A nanobody against a Bacteroidota helix-turn-helix regulator

The starting design is a 123-residue nanobody (VHH) directed at a helix-turn-helix transcriptional regulator from Bacteroidota, possibly a single domain of that protein.

Target sequence: MSAQLGNLEETILLLILILKDDDAYGVSIADAYLEKMNKTISIPAVHTVLKRLEDKGLVKSVLGDASPVRGGKRKRIYTVSKLGLSALNESKESRMMLWNMVPATSILK

Starting design: QVQLQESGGGLVQAGSSLRLACAATGSTSGIVAIGWYRQAPGKQRGMVAIIGSGGSTYYADSVKGRFTISRDNAKNTVYLQMNSLKPEDTATYYCHADSSTPYGRRGSFPDYWGQGTQVTVSS

This is the structural model for those sequences.
């Protein structure tokens, strides 16, 4: 029985993957959301979604090292789990299957 | 930390069924998913099926409708029921545990793999 991703859940999973070599945490995810989606999201809203994703086993997290650049506070760094990758792939394939069924005459010709 | 033991592989004829088992022992409370992966000679290891601790399941397209992953929480064991086996299913099958508990250096999540069990399907 597969879990269905919400739009914001899917977006935040993708942004964590896009951040790749950079740390993915509340602030950096919110910044990436603005940059890639041209929309703002509050840091508390990011954390609410990250909590849901972690409860579902779709992301994992660890406390990072303290850094003076970050005001000395440790940040919780997120990565996408293998279950999260599987959920993303299923969402992508399902959406693409439906797009492929759309008649060409319904799209720009 | 986490030990995985596969069993249930073997040599069977096409159309037969097999049931693989993956028993997990050790520090299992942090496991978020257990999956089956397979590797045929000359191929990359690929996902076959995965089950989350919350019960969600995902399958590779090539096995949908034929294979079923399930979990027995009391035994910390994940099963792969493989029906209607084809020669193309011939591979070494590995169990993998995805853990949310880091090990060693901060920021590292270990990959836990079993040693593998051979499934050979003859035509």
């Amino acid at each position: 029985m597969s879990a269905q991703l919400g739009n914001l859940e899917e977006t935040i999973l993708l942004l964590i993957l896009i951040l790749k070599d950079d740390d993915a945490y509340g602030v950096s995810i919110a910044d990436a959301y603005l940059e890639k989606m041209n929309k703002t999201i509050s840091i508390p809203a990011v954390h609410t979604v990250l909590k849901r994703l972690e409860d579902k086993g779709l992301v994992k997290s660890v406390l990072g090292d303290a850094s003076p650049v970050r005001g000395g506070k440790r940040k919780r760094i997120y990565t996408v789990s293998k279950l999260g990758l599987s959920a993303l792939n299923e969402s992508k394939e399902s959406r693409m299957m439906l797009w492929n069924m759309v008649p060409a005459t319904s799209i720009l010709k | 930390q986490v030990q995985l033991q596969e069993s249930g592989g073997g040599l069977v004829q096409a159309g037969s069924s097999l049931r693989l088992a993956c028993a997990a022992t050790g520090s299992t409370s942090g496991i978020v998913a257990i999956g089956w992966y397979r590797q045929a000679p000359g191929k990359q290891r690929g996902m076959v099926a995965i089950i989350g601790s919350g019960g969600s399941t995902y399958y590779a397209d090539s096995v949908k409708g034929r294979f079923t992953i399930s979990r027995d929480n009391a035994k910390n064991t994940v099963y792969l029921q493989m029906n209607s086996l084809k020669p193309e299913d011939t591979a070494t099958y590995y169990c993998h545990a995805d853990s949310s508990t880091p090990y060693g250096r901060r920021g590292s999540f270990p990959d836990y793999w079993g040693q593998g069990t051979q499934v050979t399907v003859s035509s």

The nanobody lies across both helices and strands of the target. Its Ala33 (CDR1), Ile50 (CDR2) and His96 (CDR3) gather around the target's helical Lys82 and Leu83, while its Tyr58 extends along that helix to Ser86, Ala87 and Glu90. Binder Val32 rests on target Gly57. In CDR3, Asp98 and Arg106 form salt bridges with target Lys60 and Asp65 respectively, and Phe109 covers the target strand from Lys60 to Val62. Residues are numbered sequentially along each chain, not by an antibody scheme.

All structures and effects of mutations described here are computed predictions, not measurements. Each round mutates the best design so far, called the baseline.

Round 1. If F109H were made, binding would probably improve. The histidine gives up the phenylalanine's packing on target Lys60, Ser61 and Val62, and finds no lasting partner. Elsewhere, some CDR3 contacts with target Lys60 and Lys82 lapse, while binder Tyr37 meets target Lys82, binder Asp98 meets target Ser81, and binder Ser53 hydrogen-bonds to the backbone of target Asp55. The gain may come from this resettling. F109H is carried forward.

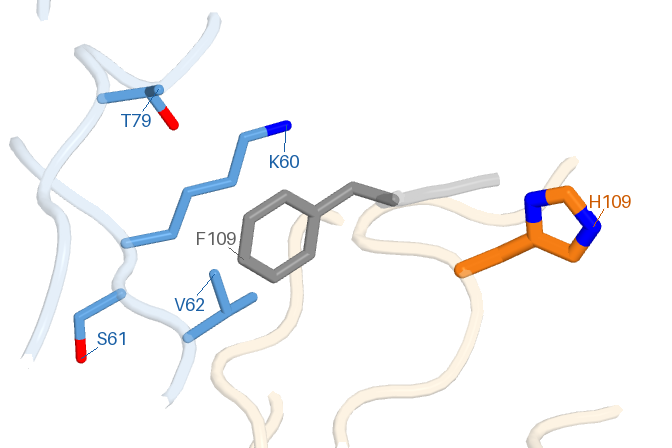
F109H, with the old side chain in gray, the new one in orange, and target Lys60, Ser61, Val62 and Thr79 in blue. Here and below, any dashes link polar atoms that lie close in one sampled model; some don't hold up in repeat predictions, and the text doesn't count them.

Round 2. S53N is expected to weaken binding severely. The serine hydrogen-bonds to the backbone of target Asp55, whereas the asparagine variant cannot be placed reliably on the target. An amide can also donate a hydrogen bond, but it may reach too far for this spacing. Ser53 stays.

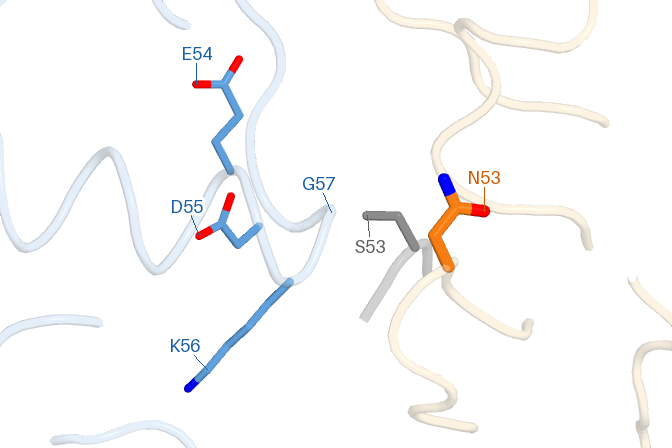
S53N beside target Glu54, Asp55, Lys56 and Gly57.

Round 3. Introducing V32W sharply lowers the binder's predicted affinity. Valine sits against target Gly57, where the absence of a side chain permits a close approach. With tryptophan no credible complex emerges, plausibly because the indole holds the surfaces apart. Val32 is retained.

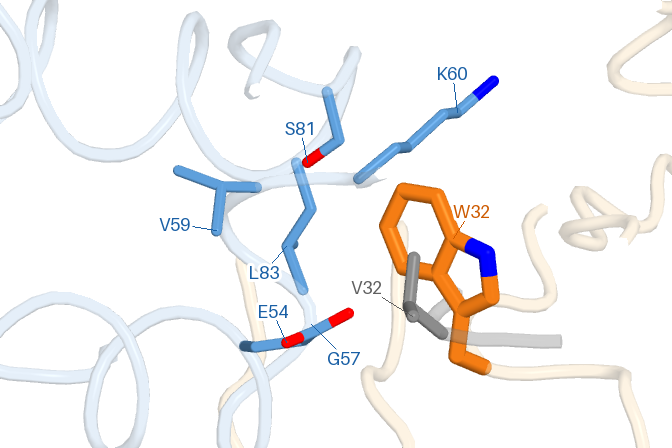
V32W near target Glu54, Gly57, Val59, Lys60 and Leu83.

Round 4. Modelled binding after G104S is far worse than that of the baseline. This CDR3 glycine only grazes target Leu63, yet the serine variant has no well-defined binding mode. So light a contact does not explain the loss; the loop may need a backbone conformation that glycine adopts most easily. The mutation is dropped.

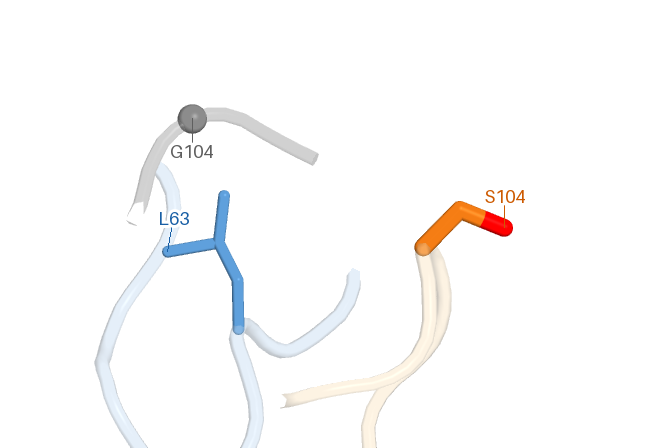
G104S, overlaid on the baseline pose, beside target Leu63.

Round 5. If Y58I and S99A were made together, binding would probably be stronger. Isoleucine loses the tyrosine's contact with target Ser2 and its hydrogen bond to the Ala3 backbone, but still packs against target Ala3, Leu83, Ser86, Ala87 and Glu90. An aliphatic side chain thus seems sufficient for this helical face. Binder residue 99 merely brushes target Lys60 before and after. Neither mutation can be credited alone, and both enter the baseline.

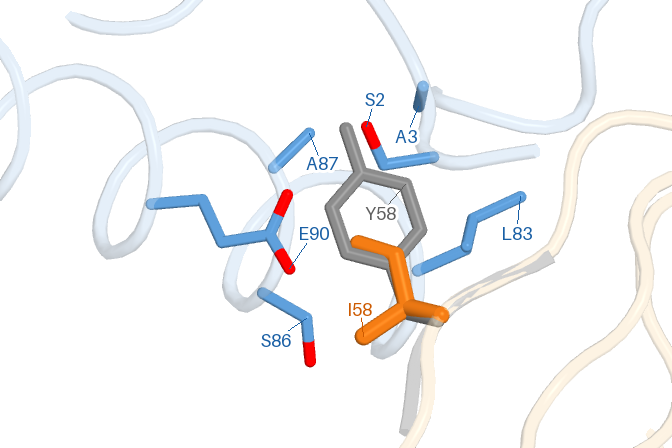
Y58I with target Ser2, Ala3, Leu83, Ser86, Ala87 and Glu90.

Round 6. V32Q is expected to weaken binding greatly. The valine's fit against target Gly57 gives way to an uncertain placement of the whole binder. Glutamine and tryptophan differ in chemistry but both extend beyond valine, which suggests that space is limited here. The baseline is unchanged.

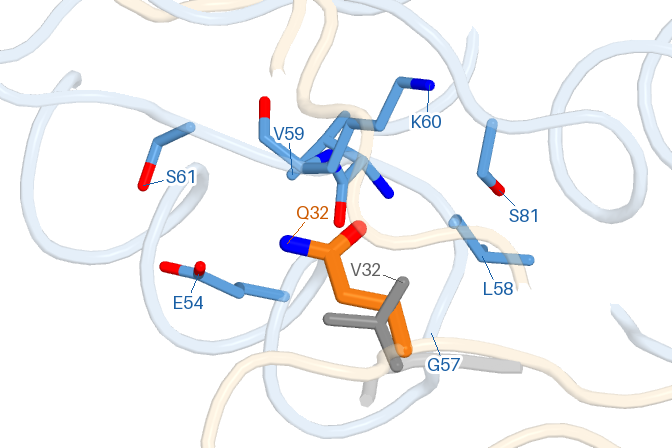
V32Q, overlaid on the baseline pose, near target Glu54, Gly57, Val59 and Lys60.

Round 7. Introducing T57L and S100H lowers predicted affinity. Leucine lacks the threonine hydroxyl that bonds to the backbone of target Met1, although its main chain pairs with target Met1 and Ala3. Histidine preserves the serine's hydrogen bonds to target Glu54 and the Ser61 backbone, and adds contacts, including packing on target Glu54 and Lys60. The contacts do not clearly explain the decline or assign it to one mutation. Neither is kept.

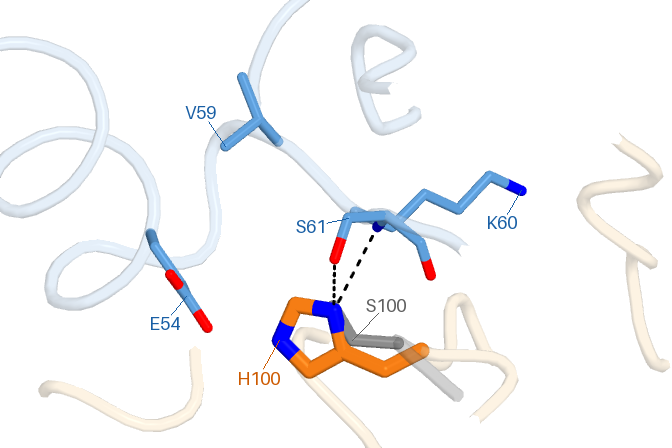
S100H with target Glu54, Val59, Lys60 and Ser61.

Round 8. Computed binding after A33F falls far below that of the baseline. The alanine's methyl group meets target Leu83, while the phenylalanine variant finds no convincing position. A larger hydrophobic group helps only where there is room, and this ring probably crowds the helix. Ala33 remains.

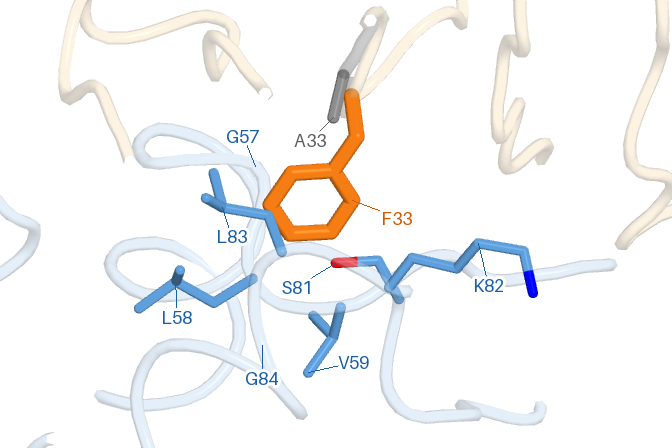
A33F, overlaid on the baseline pose, near target Gly57, Ser81, Lys82 and Leu83.

Round 9. If I50D and R105G were made, binding would probably be badly compromised. Binder Ile50 lies against target Lys82 and Leu83, and binder Arg105 only skims target Val62 and Asp65. The double mutant yields no dependable complex. A charge in a nonpolar contact and a looser CDR3 are both possible causes, which this round cannot separate. Both mutations are discarded.

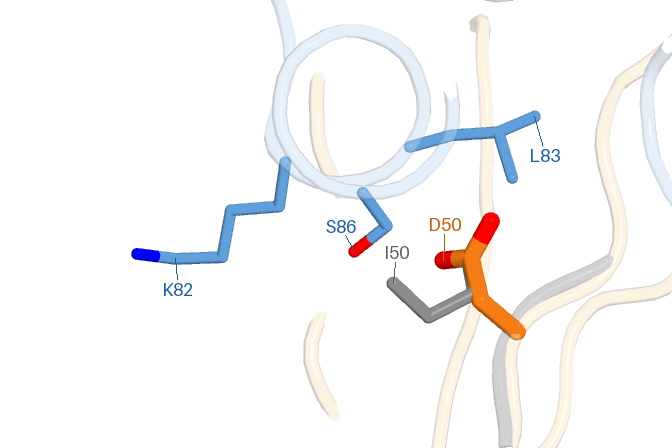
I50D, overlaid on the baseline pose, with target Lys82, Leu83 and Ser86.

Round 10. R106S is expected to leave binding about as it is. The arginine's initial salt bridge with target Asp65 is absent from this baseline, and neither arginine nor serine keeps a steady contact, so there appears to be little to lose. The baseline keeps Arg106.

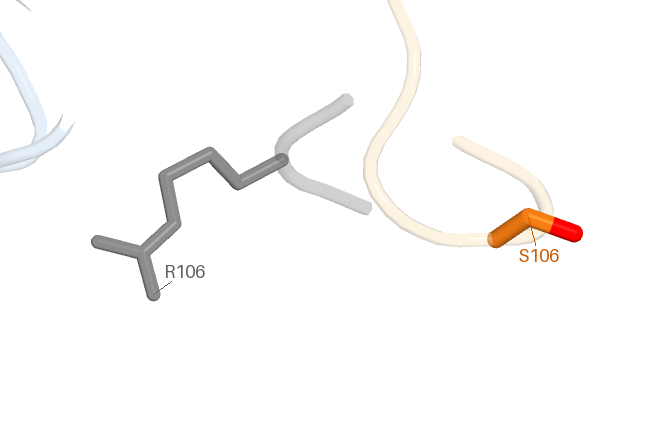
R106S, with the earlier binder overlaid on the new pose and no target residue close enough to draw.

Round 11. Introducing the reversion H109F leaves predicted affinity essentially unchanged. The histidine by now packs against target Lys60, Val62, Ile77 and Thr79, and hydrogen-bonds to the last. Phenylalanine gives up that bond but also reaches target Ser61 and Tyr78, perhaps an even trade. The histidine's earlier advantage therefore seems to depend on the surrounding sequence. His109 stays.

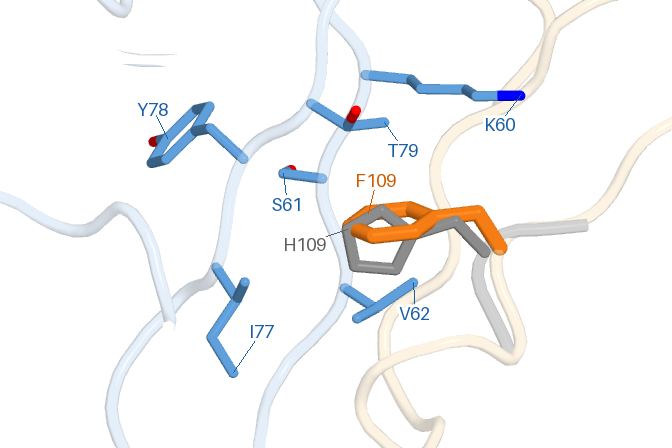
H109F against target Lys60, Ser61, Val62, Ile77, Tyr78 and Thr79.

Round 12. Predicted binding after R106N is on par with that of the baseline. The arginine has no persistent partner, and asparagine makes only glancing contact with target Gly64 and Asp65. As with serine, the position appears tolerant. The mutation is not adopted.

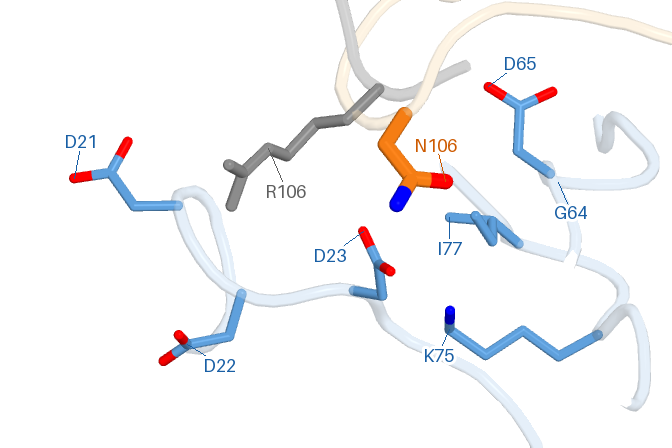
R106N near target Asp21, Asp23, Gly64 and Asp65.

Round 13. If A99V were made, binding would probably be improved. Valine, like alanine, scarcely reaches target Lys60. Nearby, the backbone of binder His109 gains a hydrogen bond to that lysine, while binder Ser100 stops packing on target Ser61. The benefit may be indirect, with the β-branched valine restricting the shape of CDR3. A99V joins the baseline.

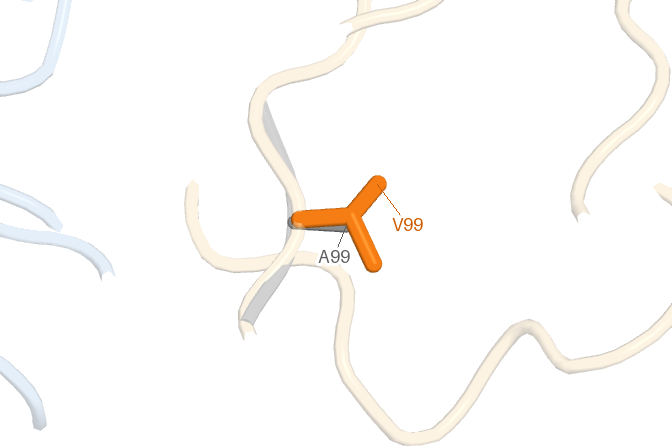
A99V, with no target residue close enough to draw.

Round 14. V99P combined with Y103R is expected to weaken binding drastically. The valine has little direct contact, but the tyrosine hydrogen-bonds to target Asp65. Although arginine could in principle pair with that aspartate, no trustworthy arrangement results. Proline may distort the loop, or the tyrosine may be needed; the two effects are not distinguished. Neither mutation is retained.

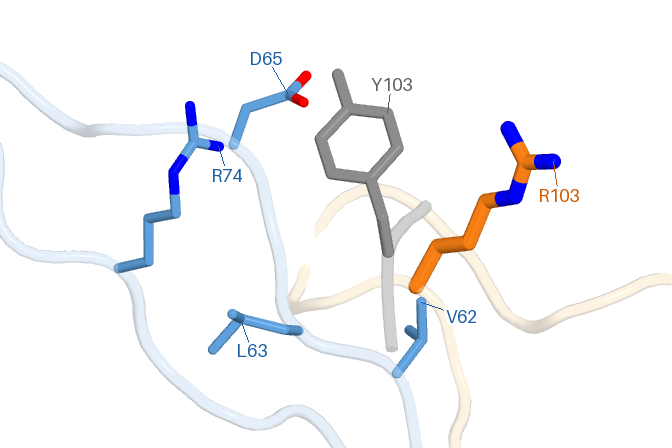
Y103R, overlaid on the baseline pose, with target Val62, Leu63, Asp65 and Arg74.

Round 15. Introducing I50D alone greatly lowers predicted affinity. Without the isoleucine on target Lys82 and Leu83, the binder again lacks a reliable position, so the damage does not require R105G. A neighboring lysine might seem to invite an acid, but its hydrocarbon stem and the leucine probably offer a nonpolar surface on which a carboxylate is costly to bury. Ile50 is kept.

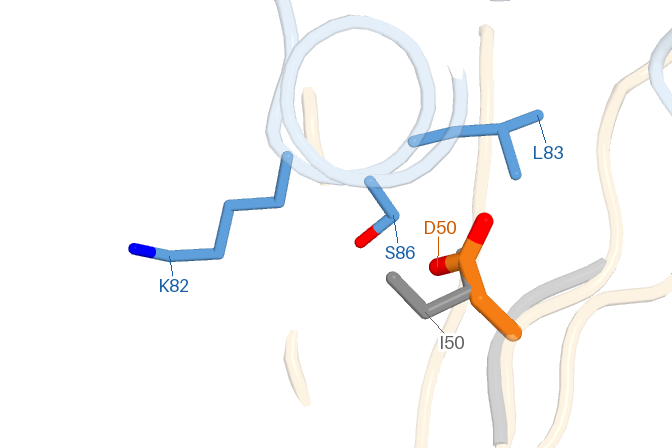
I50D, superposed on the baseline pose, beside target Lys82, Leu83 and Ser86.

Round 16. Modelled binding after G107M and D111P is much poorer than that of the baseline. The glycine has no stable target contact, and the aspartate only brushes target Lys60 and Lys82, so lost contacts hardly explain why the variant has no clear binding mode. Removing a glycine and adding a proline both restrict the backbone, and either could reshape CDR3. The baseline stands.

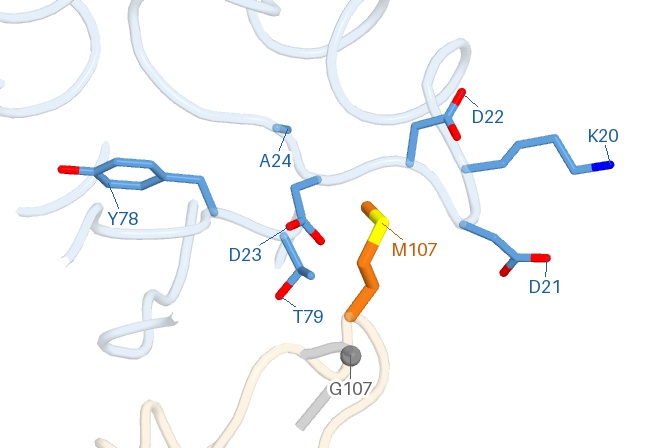
G107M near target Asp21, Asp22, Asp23, Tyr78 and Thr79.

Round 17. If I58E and R105N were made, binding would probably be compromised. The binder adopts a different pose, in which the glutamate meets target Ile43 and Pro44 instead of the isoleucine's patch around target Leu83 and Ala87. The asparagine loses the arginine's faint contact with target Asp65. A carboxylate plausibly suits neither that nonpolar patch nor the adjacent target Glu90, though its effect is not isolated. Both mutations are set aside.

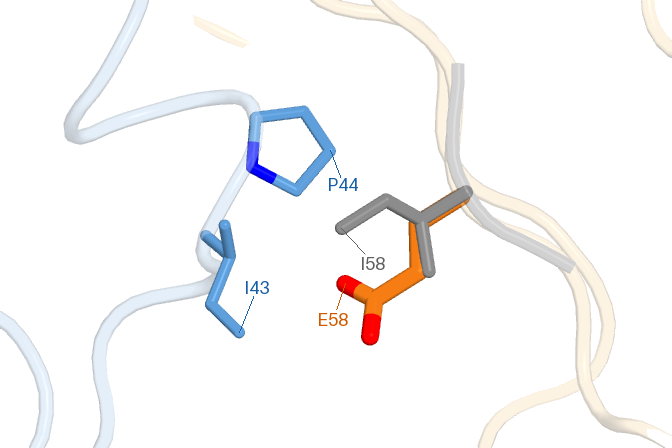
I58E with target Ile43 and Pro44, the earlier binder overlaid on the new pose.

Round 18. S56M together with I58M is expected to leave binding much the same. Binder Met56 keeps the serine's contact with target Ala3 and extends to target Leu58 and Leu83. Binder Met58 releases target Ala3 but covers the same helical face as isoleucine. The patch seems to accept another nonpolar arrangement without net gain, and the pair is not carried forward.

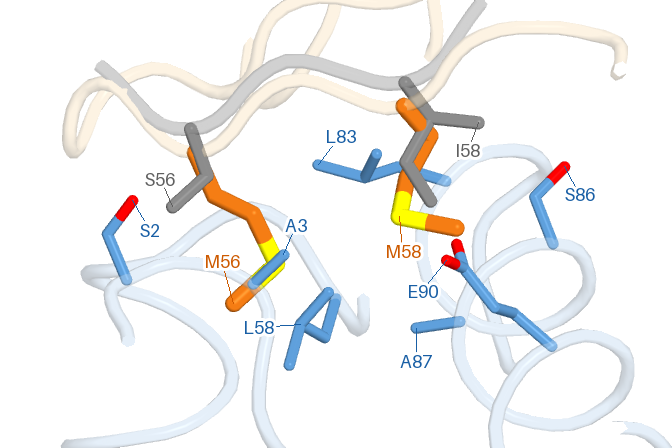
S56M and I58M with target Ala3, Leu58, Leu83, Ser86, Ala87 and Glu90.

Round 19. Introducing G54H and S100N steeply lowers computed affinity. The glycine pairs backbone to backbone with target Asp55, and the serine hydrogen-bonds to target Glu54 and the Ser61 backbone. With both enlarged, the complex is no longer well defined. Either mutation could disturb a close polar fit, and neither is kept.

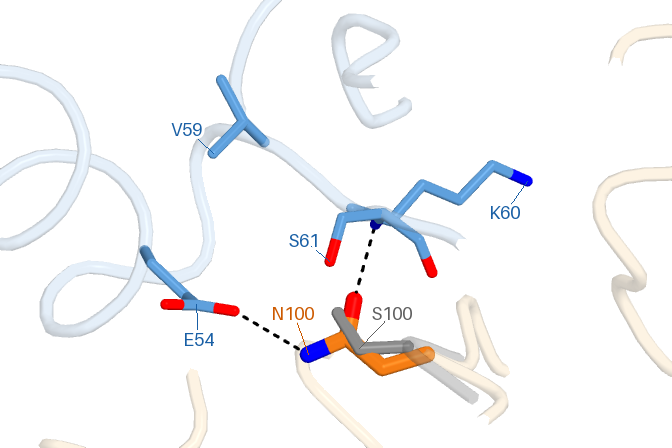
S100N with target Glu54, Val59, Lys60 and Ser61.

The best design overall is the baseline from round 13, which differs from the start by Y58I, S99V and F109H. Its predicted binding is far better than that of the starting design, and its interface is modelled with confidence.

Final design: QVQLQESGGGLVQAGSSLRLACAATGSTSGIVAIGWYRQAPGKQRGMVAIIGSGGSTIYADSVKGRFTISRDNAKNTVYLQMNSLKPEDTATYYCHADVSTPYGRRGSHPDYWGQGTQVTVSS

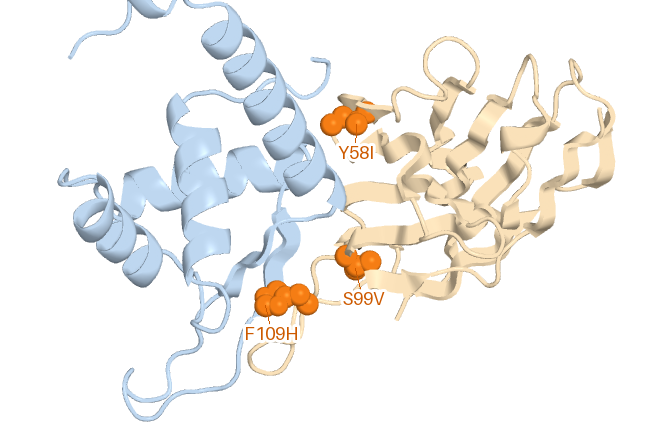
The final complex, with the target in pale blue, the binder in pale orange and the side chains that differ from the start as orange spheres.

The predictions favor a binder that covers the target helix from Lys82 to Glu90 with well-fitted nonpolar side chains: small Ala33, aliphatic Ile50 and a hydrophobic residue at 58. Binder Tyr37, His96 and Trp113 also pack around target Lys82, and binder Asp98 forms a salt bridge with target Lys60, though these four are untested by mutation. Near target Asp55 and Gly57, the preference is for compact binder residues, namely Val32, Ser53 and possibly Gly54.

Along the target's strands, the favored CDR3 has valine at 99, glycine at 104 and a ring at 109, where histidine and phenylalanine can be comparable. Its Ser100 and Tyr103 supply hydrogen bonds to target Glu54 and Asp65 respectively. Binder position 106 tolerates small polar residues in the baseline tested, although its arginine reaches target Asp21 and Asp23 in the final model. The predictions argue against added bulk at binder positions 32, 33, 53 and 104, and against an acid at 50. Less certainly, since the evidence comes from paired mutations, they also disfavor an acid at 58 and new prolines in CDR3.